# Mutations in a nanobody designed against a Chloroflexota VOC domain protein

The nanobody covered a patch of strands and acidic loops on a VOC domain-containing protein from Chloroflexota. The strands offered aromatic and aliphatic side chains, while the loops added negative charge. All structures and effects reported here were computed from predicted interfaces, and none was measured.

Target sequence: MPVLGISYVAVWSKNLAANRHVFANVLELPISYEDENIVVFETDGAQLVLQRATGADEHLDGTIQFGFHVTELEEVTRALIEAGQTIELDREELGMKQRVTVLRLSSGQSVEFIGE

Starting nanobody sequence: QVQLVESGGGLVQAGGSLRLSCAASGRTSSLKIMGWFRQAQGKEREFVATIKLDDGSTYYTNSVKGRFTISRDDATNTVYLQMNSLKPEDTAIYYCAAARYNSPFSLRFPDGYLYWGQGTQVTVSS

Predicted starting complex, target first:
């Protein structure tokens, strides 16, 4: 099974500014992208994402979303299906010849698998 | 299977306004997100604005917030970018983009979008 590793971990927060302060200023993680609603930090091997939970997404406050890089997305997806897992999104294309599969865990959490 | 056509670009003086349009055709009912990216000469394509088609939520890059407004017309499958208080650094080719899924992380990056228009040039003179 060609799972390469965690691509990102996203933390949903109503108070982006307070969380940004912790990671950017106290822990001094380098920022690779930022706007009013998102901050992306570079770490060794994966990105840490702070995502503002506002509006329709306010109920996501305090939750975590994450994804994996994979090399054989079709095989990973098939294995998950054969294992009886719930697939929210099955091998939808991204804009750069990559695709994504979204797994729904029994806890309600969604996990992304991103690859070719 | 989805085609995006931009219009409304042109030459404008600094401080002026333009309204870009993006008409979507084909299997548009599967679209979840539409947005605008731009590419200045010699630079990477960068996020400008996006709109979630299910609830109308909008997101903007910091450099355009307060000056640009993204909106949609569901009846015509058209998304607009109203660009006010234009600056020379807004000069770029503007691309309309669309995706069939909503990933909050991917909304800010070209990788999150499957369908692209041909682009429309916006030139802001000083």
């Amino acid at each position: 099974m060609p799972v390469l590793g965690i691509s990102y971990v996203a933390v949903w927060s109503k108070n982006l500014a307070a969380n940004r302060h912790v990671f950017a200023n106290v822990l001094e993680l380098p920022i690779s992208y930022e706007d009013e609603n998102i901050v992306v930090f570079e770490t060794d091997g994966a990105q840490l994402v702070l995502q503002r939970a506002t509006g329709a997404d306010e109920h996501l406050d305090g939750t975590i979303q994450f994804g994996f890089h994979v090399t054989e997305l079709e095989e990973v997806t098939r294995a998950l299906i054969e294992a009886g897992q719930t697939i929210e999104l099955d091998r939808e294309e991204l804009g750069m010849k990559q695709r994504v599969t979204v797994l729904r865990l029994s806890s309600g959490q969604s996990v992304e698998f991103i690859g070719e | 299977q989805v085609q995006l056509v931009e219009s409304g670009g042109g030459l404008v003086q600094a401080g002026g306004s333009l309204r870009l349009s993006c008409a979507a055709s084909g299997r548009t009912s599967s679209l979840k997100i539409m947005g605008w990216f731009r590419q200045a000469q010699g630079k990477e394509r960068e996020f400008v604005a996006t709109i979630k088609l299910d609830d109308g939520s909008t997101y903007y890059t910091n450099s355009v917030k307060g000056r640009f407004t993204i909106s949609r017309d569901d009846a015509t499958n058209t998304v607009y970018l109203q660009m006010n208080s234009l600056k020379p650094e807004d000069t770029a080719i503007y691309y309309c983009a669309a995706a069939r899924y909503n990933s909050p992380f991917s909304l800010r990056f070209p990788d999150g979008y499957l369908y692209w228009g041909q682009g429309t040039q916006v030139t802001v003179s000083s």

Residues are numbered sequentially along each chain, without an antibody numbering scheme. All mutations were in the binder. Each mutant was built on and compared with the reference, the best design up to that point, initially the starting nanobody.

## Y101R+D111N

Y101R+D111N, in CDR3, left predicted binding about the same and was not kept. Like the tyrosine, R101 lay against target L89 and V100, and it added contact with L94 and a salt bridge to E112. Position 111 lost its backbone hydrogen bond to target G95, so gains and losses may have cancelled.

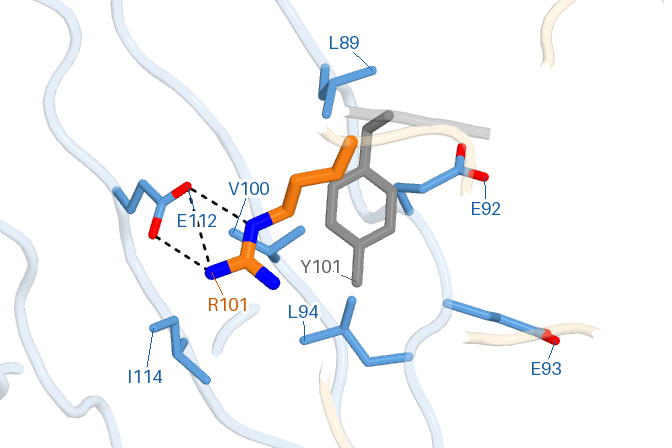
Y101R with target L89, V100 and E112, showing the old side chain in gray, the new one in orange and target residues in blue. Each close-up shows one of several predicted models, with close polar atoms joined by dashes; the text counts only contacts that most of the models share.

## R108T

R108T, in CDR3, made binding far less likely, by the model. The arginine had rested against target Y33 and I38 and formed a salt bridge with D35. Short, neutral threonine probably could not fill both roles, and the mutant had no reliable placement.

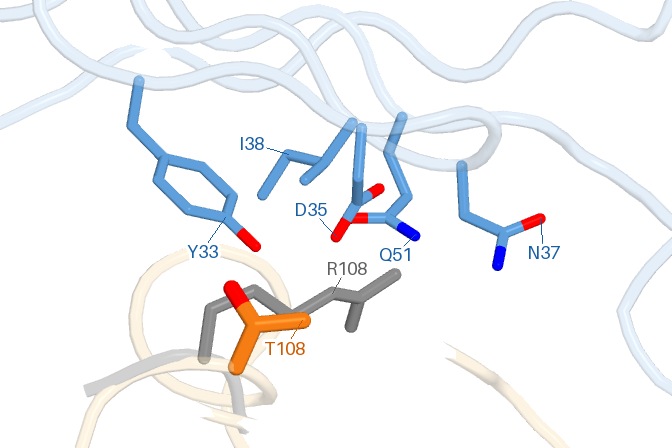
R108T beside target Y33, D35 and I38.

## Y101N

The Y101N mutant was predicted to bind much more weakly. The tyrosine ring had covered target L89 and V100, a hydrophobic spot that small, polar asparagine probably suited poorly. The model could not settle on a complex.

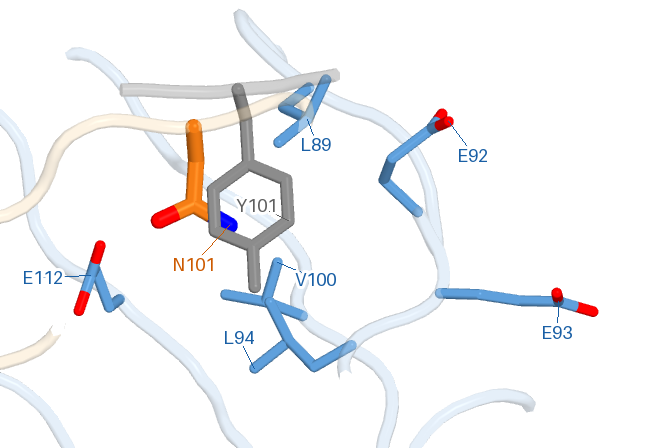
Y101N near target L89 and V100.

## F109V

With F109V, in CDR3, predicted binding was weaker. The phenylalanine had leaned on target Y33, and valine presumably lacked the reach to replace that aromatic contact. The mutant's position on the target was uncertain.

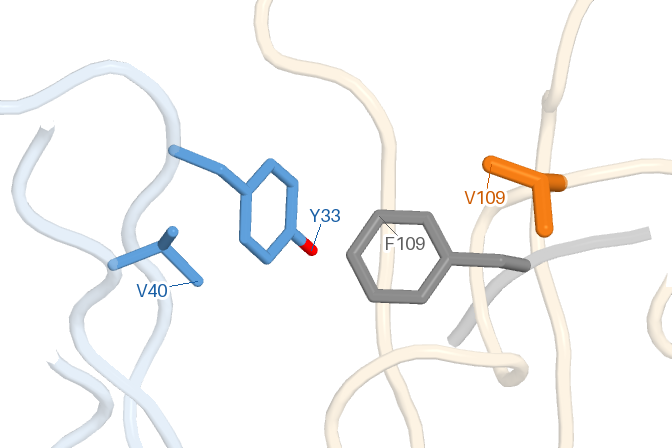
F109V with target Y33 and V40.

## K52V+R100Q

K52V+R100Q was far less likely to bind, by the model, and gave no dependable structure. K52 in CDR2 had formed a salt bridge with target D57, and R100 in CDR3 with E92. Both positive charges went at once, so their effects could not be separated.

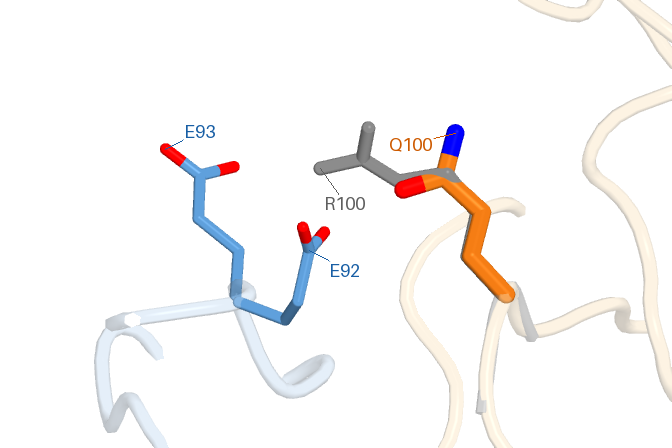
R100Q near target E92 and E93, with the mutant laid onto the earlier design's pose.

## K52R+P104S

K52R+P104S was predicted to bind much more tightly and became the reference. R52 retained the salt bridge to target D57. In CDR3, S104 stayed against target W12 and replaced proline's simple contact with Q51 by a hydrogen bond. Either that bond or arginine's broader charged group could have helped, as neither mutation was tested alone.

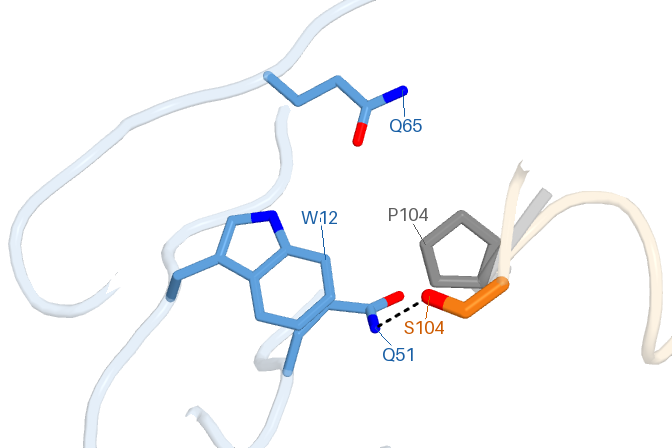
P104S with target W12 and Q51.

## R108N

Predicted binding was much weaker with R108N, and no trustworthy complex emerged. Asparagine can form hydrogen bonds, but it lacks the charge that paired with target D35 and probably the length to lie along Y33 and I38.

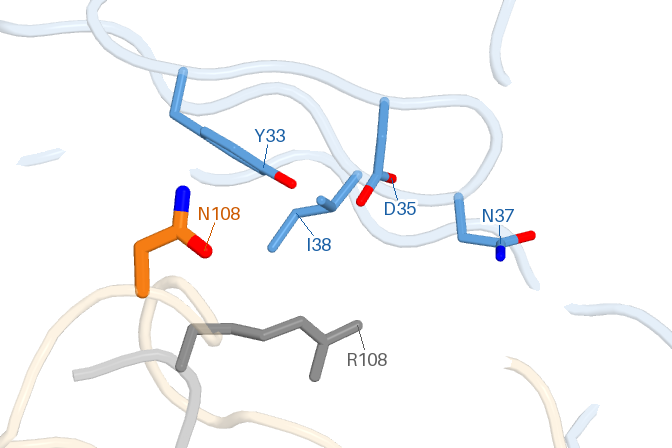
R108N beside target Y33, D35 and I38.

## Y59I+F105M

Y59I+F105M made binding far less likely, by the model, and left the docking unresolved. Y59 in CDR2 had touched target N37 and hydrogen-bonded to D57, while F105 in CDR3 had sat among Y8, I38, V40 and V49. Both replacements were hydrophobic, suggesting that ring shape or the tyrosine hydroxyl mattered.

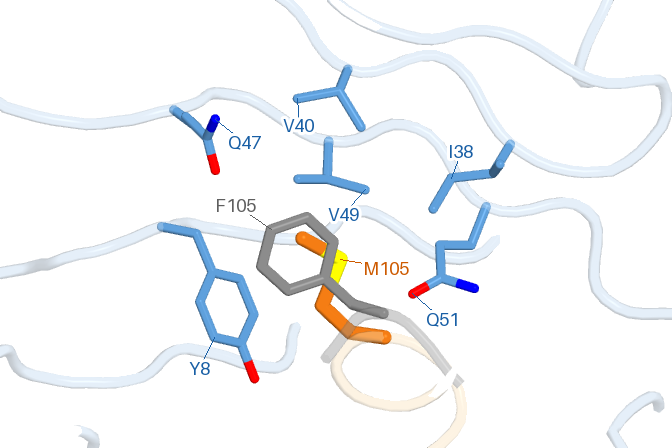
F105M among target Y8, I38, V40 and V49.

## R27K+R108K

The R27K+R108K mutant was predicted to bind much more weakly and could not be placed reliably. R27 in CDR1 had formed a salt bridge with target E92, as R108 had with D35. Lysine preserved both charges, so at least one site seemed to need arginine's reach or flat guanidinium group.

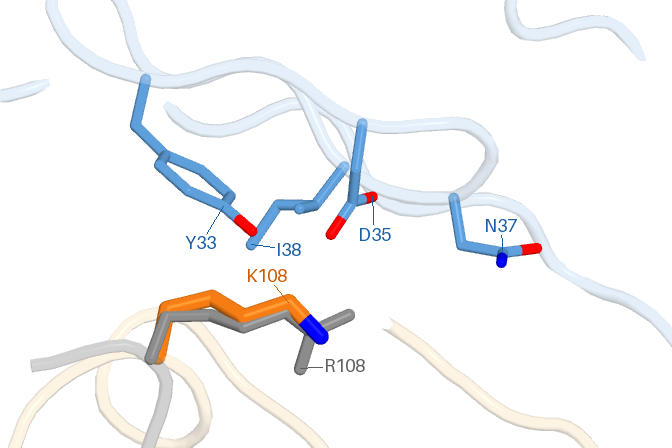
R108K beside target Y33, D35 and I38.

## Y59F+R108L

For Y59F+R108L, predicted binding was much weaker, with no credible arrangement of the chains. Phenylalanine lacked the hydroxyl that had bonded to target D57, and leucine could not form a salt bridge with D35. Given the earlier results at 108, R108L alone might account for the loss.

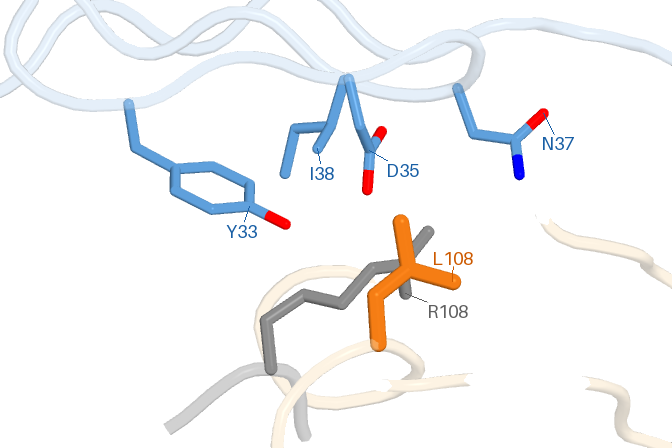
R108L beside target Y33, D35 and I38.

## S30G+D55G

S30G+D55G was far less likely to bind, by the model. S30 in CDR1 had only grazed target D90, a contact that faded, and position 55 in CDR2 brushed A56 before and after. Elsewhere, binder T61 lost a hydrogen bond to target Y33 and binder F105 lost contact with V40. The local contacts explained little, though glycine may have loosened the loops.

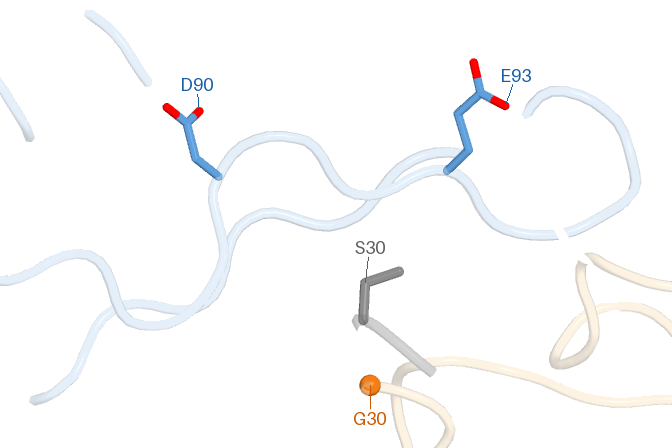
S30G near target D90 and E93.

## R27M+F105V

R27M+F105V was predicted to bind much more weakly, and its binding mode was undetermined. Methionine removed the charge that had paired with target E92, and valine was probably too small to span Y8, I38, V40 and V49. Either could have been responsible.

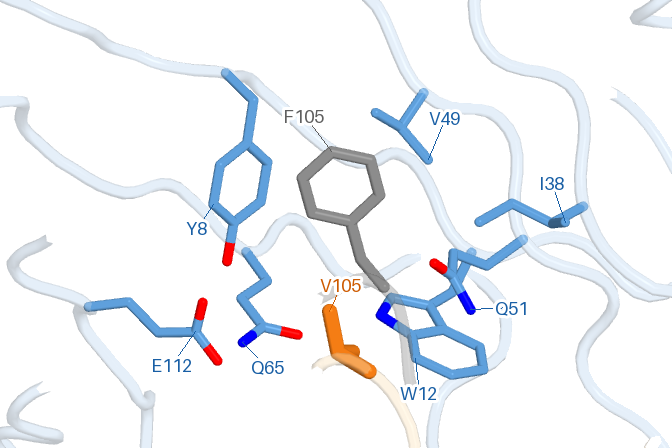
F105V with target Y8, I38 and V49, the mutant laid onto the earlier design's pose.

## R108Y

R108Y gave weaker predicted binding. The tyrosine still touched target I38, but the Y33 contact and the D35 salt bridge were gone, and binder F105 drew away from V40. A large ring apparently replaced only part of what arginine had supplied.

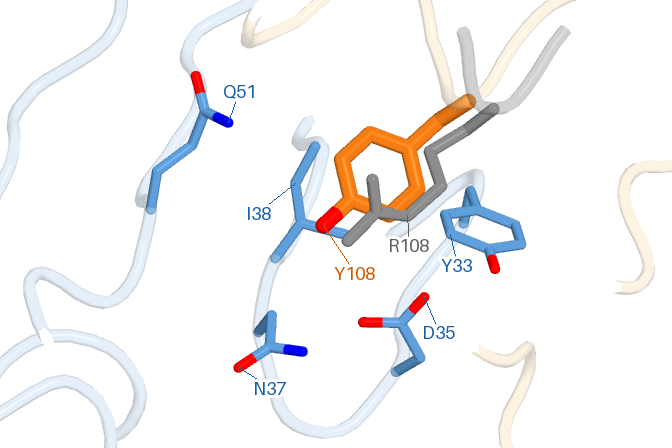
R108Y beside target Y33, D35 and I38.

## Y101W+Y115W

With Y101W+Y115W, both in CDR3, binding was far less likely, by the model. W101 kept the tyrosine's contacts with target V100 and V102. Y115 had hydrogen-bonded to target E93 and touched M96, whereas W115 made no lasting contact, and binder R27 lost its salt bridge to E92. This pointed toward position 115, without clearing the bulkier ring at 101.

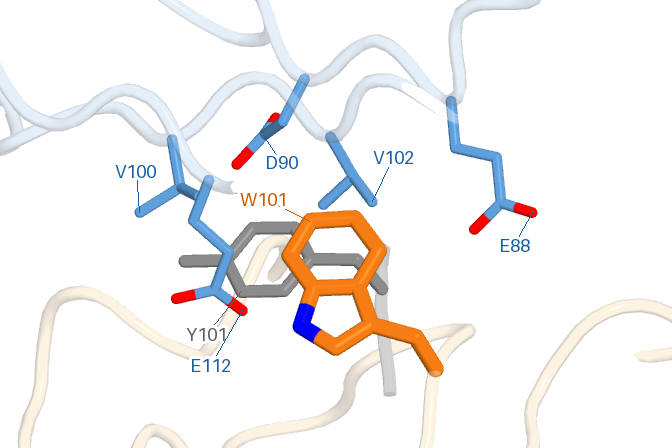
Y101W with target V100 and V102.

## R108I

Predicted binding was much weaker for R108I. Isoleucine remained against target Y33 and I38 but could not pair with D35, while binder F105 and F109 lost contact with target V40 and Y33, respectively. Hydrophobic contact at 108 thus appeared insufficient.

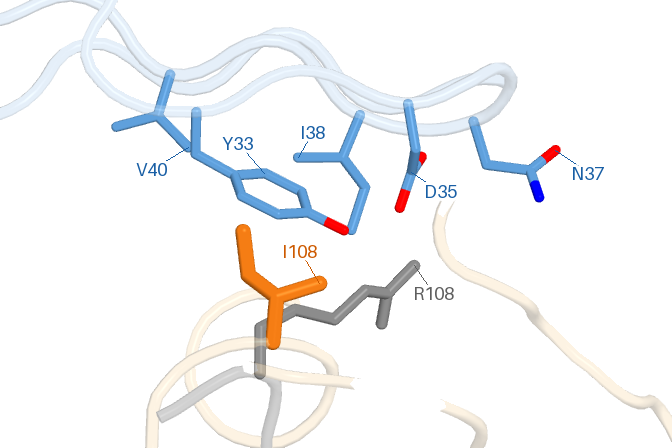
R108I beside target Y33, D35, I38 and V40.

## D54S+R100Q

D54S+R100Q was predicted to bind more tightly and became the reference. Position 54 in CDR2 had no persistent target contact before or after. R100 had formed a salt bridge with target E93 in the previous reference, whereas Q100 only skimmed E92 and E93. The binder shifted: its Y101 gained contact with target L89 and a hydrogen bond to E112, while its R27 lost the bridge to E92.

The gain may have come from this repositioning or from removing an aspartate near an acidic target. The tolerance of R100Q here suggested that K52V had caused the earlier pair's loss, although the backgrounds differed.

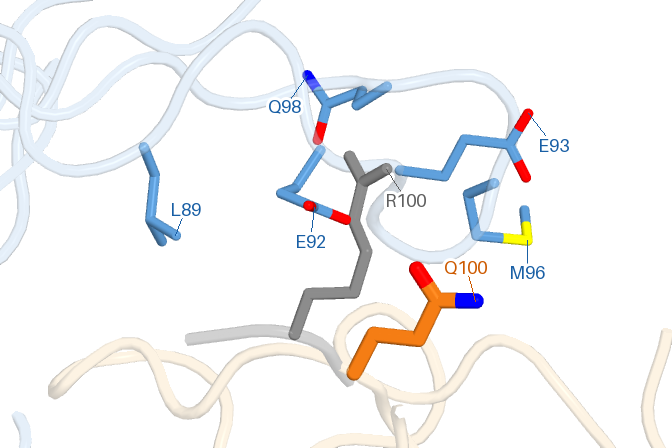
R100Q near target E92 and E93.

## Y101E

Y101E made binding far less likely, by the model. The tyrosine had touched target L89, L94, V100 and V102 and hydrogen-bonded to E112. Glutamate kept only the V102 contact and sat near the similarly charged E88. The binder moved, and its S103 and D111 lost hydrogen bonds to target E112 and G95, respectively. Repulsion and lost hydrophobic cover probably both contributed.

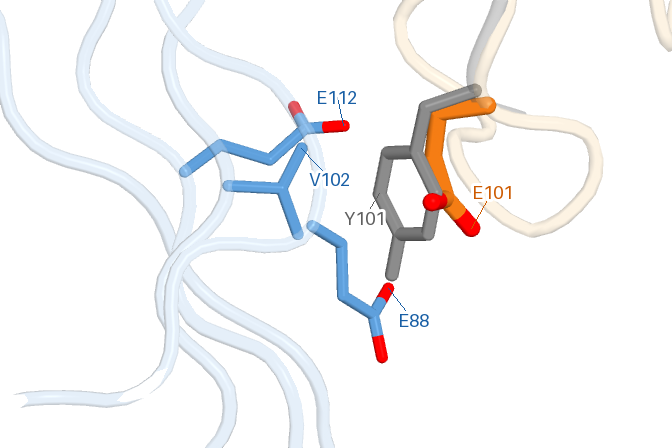
Y101E with target E88, V102 and E112, the old binder laid onto the new pose.

## S106I

With S106I, in CDR3, predicted binding was stronger, and the mutation was kept. Serine had made no consistent contact, whereas isoleucine reached target Y8 and I114, plausibly extending the hydrophobic patch beside binder F105. The complex shifted again: binder R27 formed salt bridges with target D90 and E92, while binder Y101 gave up L89 and E112.

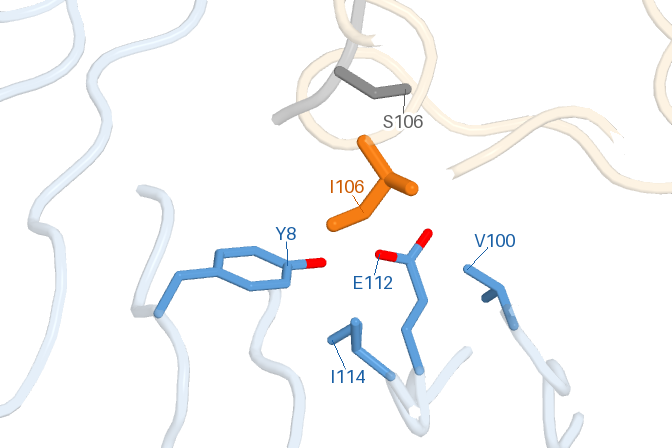
S106I with target Y8 and I114.

## The best design

The best design carried K52R+D54S+R100Q+P104S+S106I. It was predicted to bind much more tightly than the starting nanobody, and its interface was modelled with confidence.

Final nanobody sequence: QVQLVESGGGLVQAGGSLRLSCAASGRTSSLKIMGWFRQAQGKEREFVATIRLSDGSTYYTNSVKGRFTISRDDATNTVYLQMNSLKPEDTAIYYCAAAQYNSSFILRFPDGYLYWGQGTQVTVSS

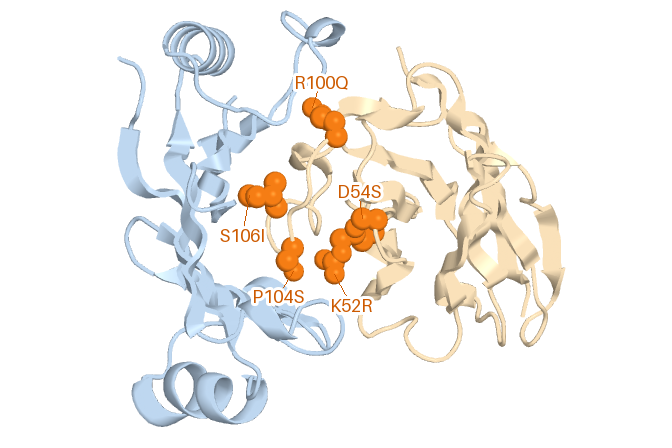
The whole final complex, with the target pale blue, the binder pale orange and side chains that differ from the start as orange spheres.

## What the predictions favor

The predictions favored a CDR3 that covers the target's hydrophobic strands. Single mutations supported isoleucine at binder 106 against target Y8 and I114, phenylalanine at 109 against Y33, and tyrosine at 101 over V100 and V102. Arginine at 101 was tolerated alongside D111N, but asparagine and glutamate were not. Binder F105, against target Y8, I38, V40 and V49, also appeared important, though it was changed only in double mutants.

Around this core, the acidic loops favored well-placed positive charges and hydrogen-bond donors. The clearest case was binder R108, which combined contact with target Y33 and I38 with a salt bridge to D35; no mutant replacing it matched the reference. Paired mutations gave less direct support to binder R52 and Y59 at target D57, S104 at W12, R27 at D90 and E92, and Y115 at E93. Not every salt bridge was needed, as R100Q showed.

The predictions argued against replacing R108, shrinking the aromatic side chains of CDR3, placing an acid near target E88, and introducing glycine at both binder 30 and 55.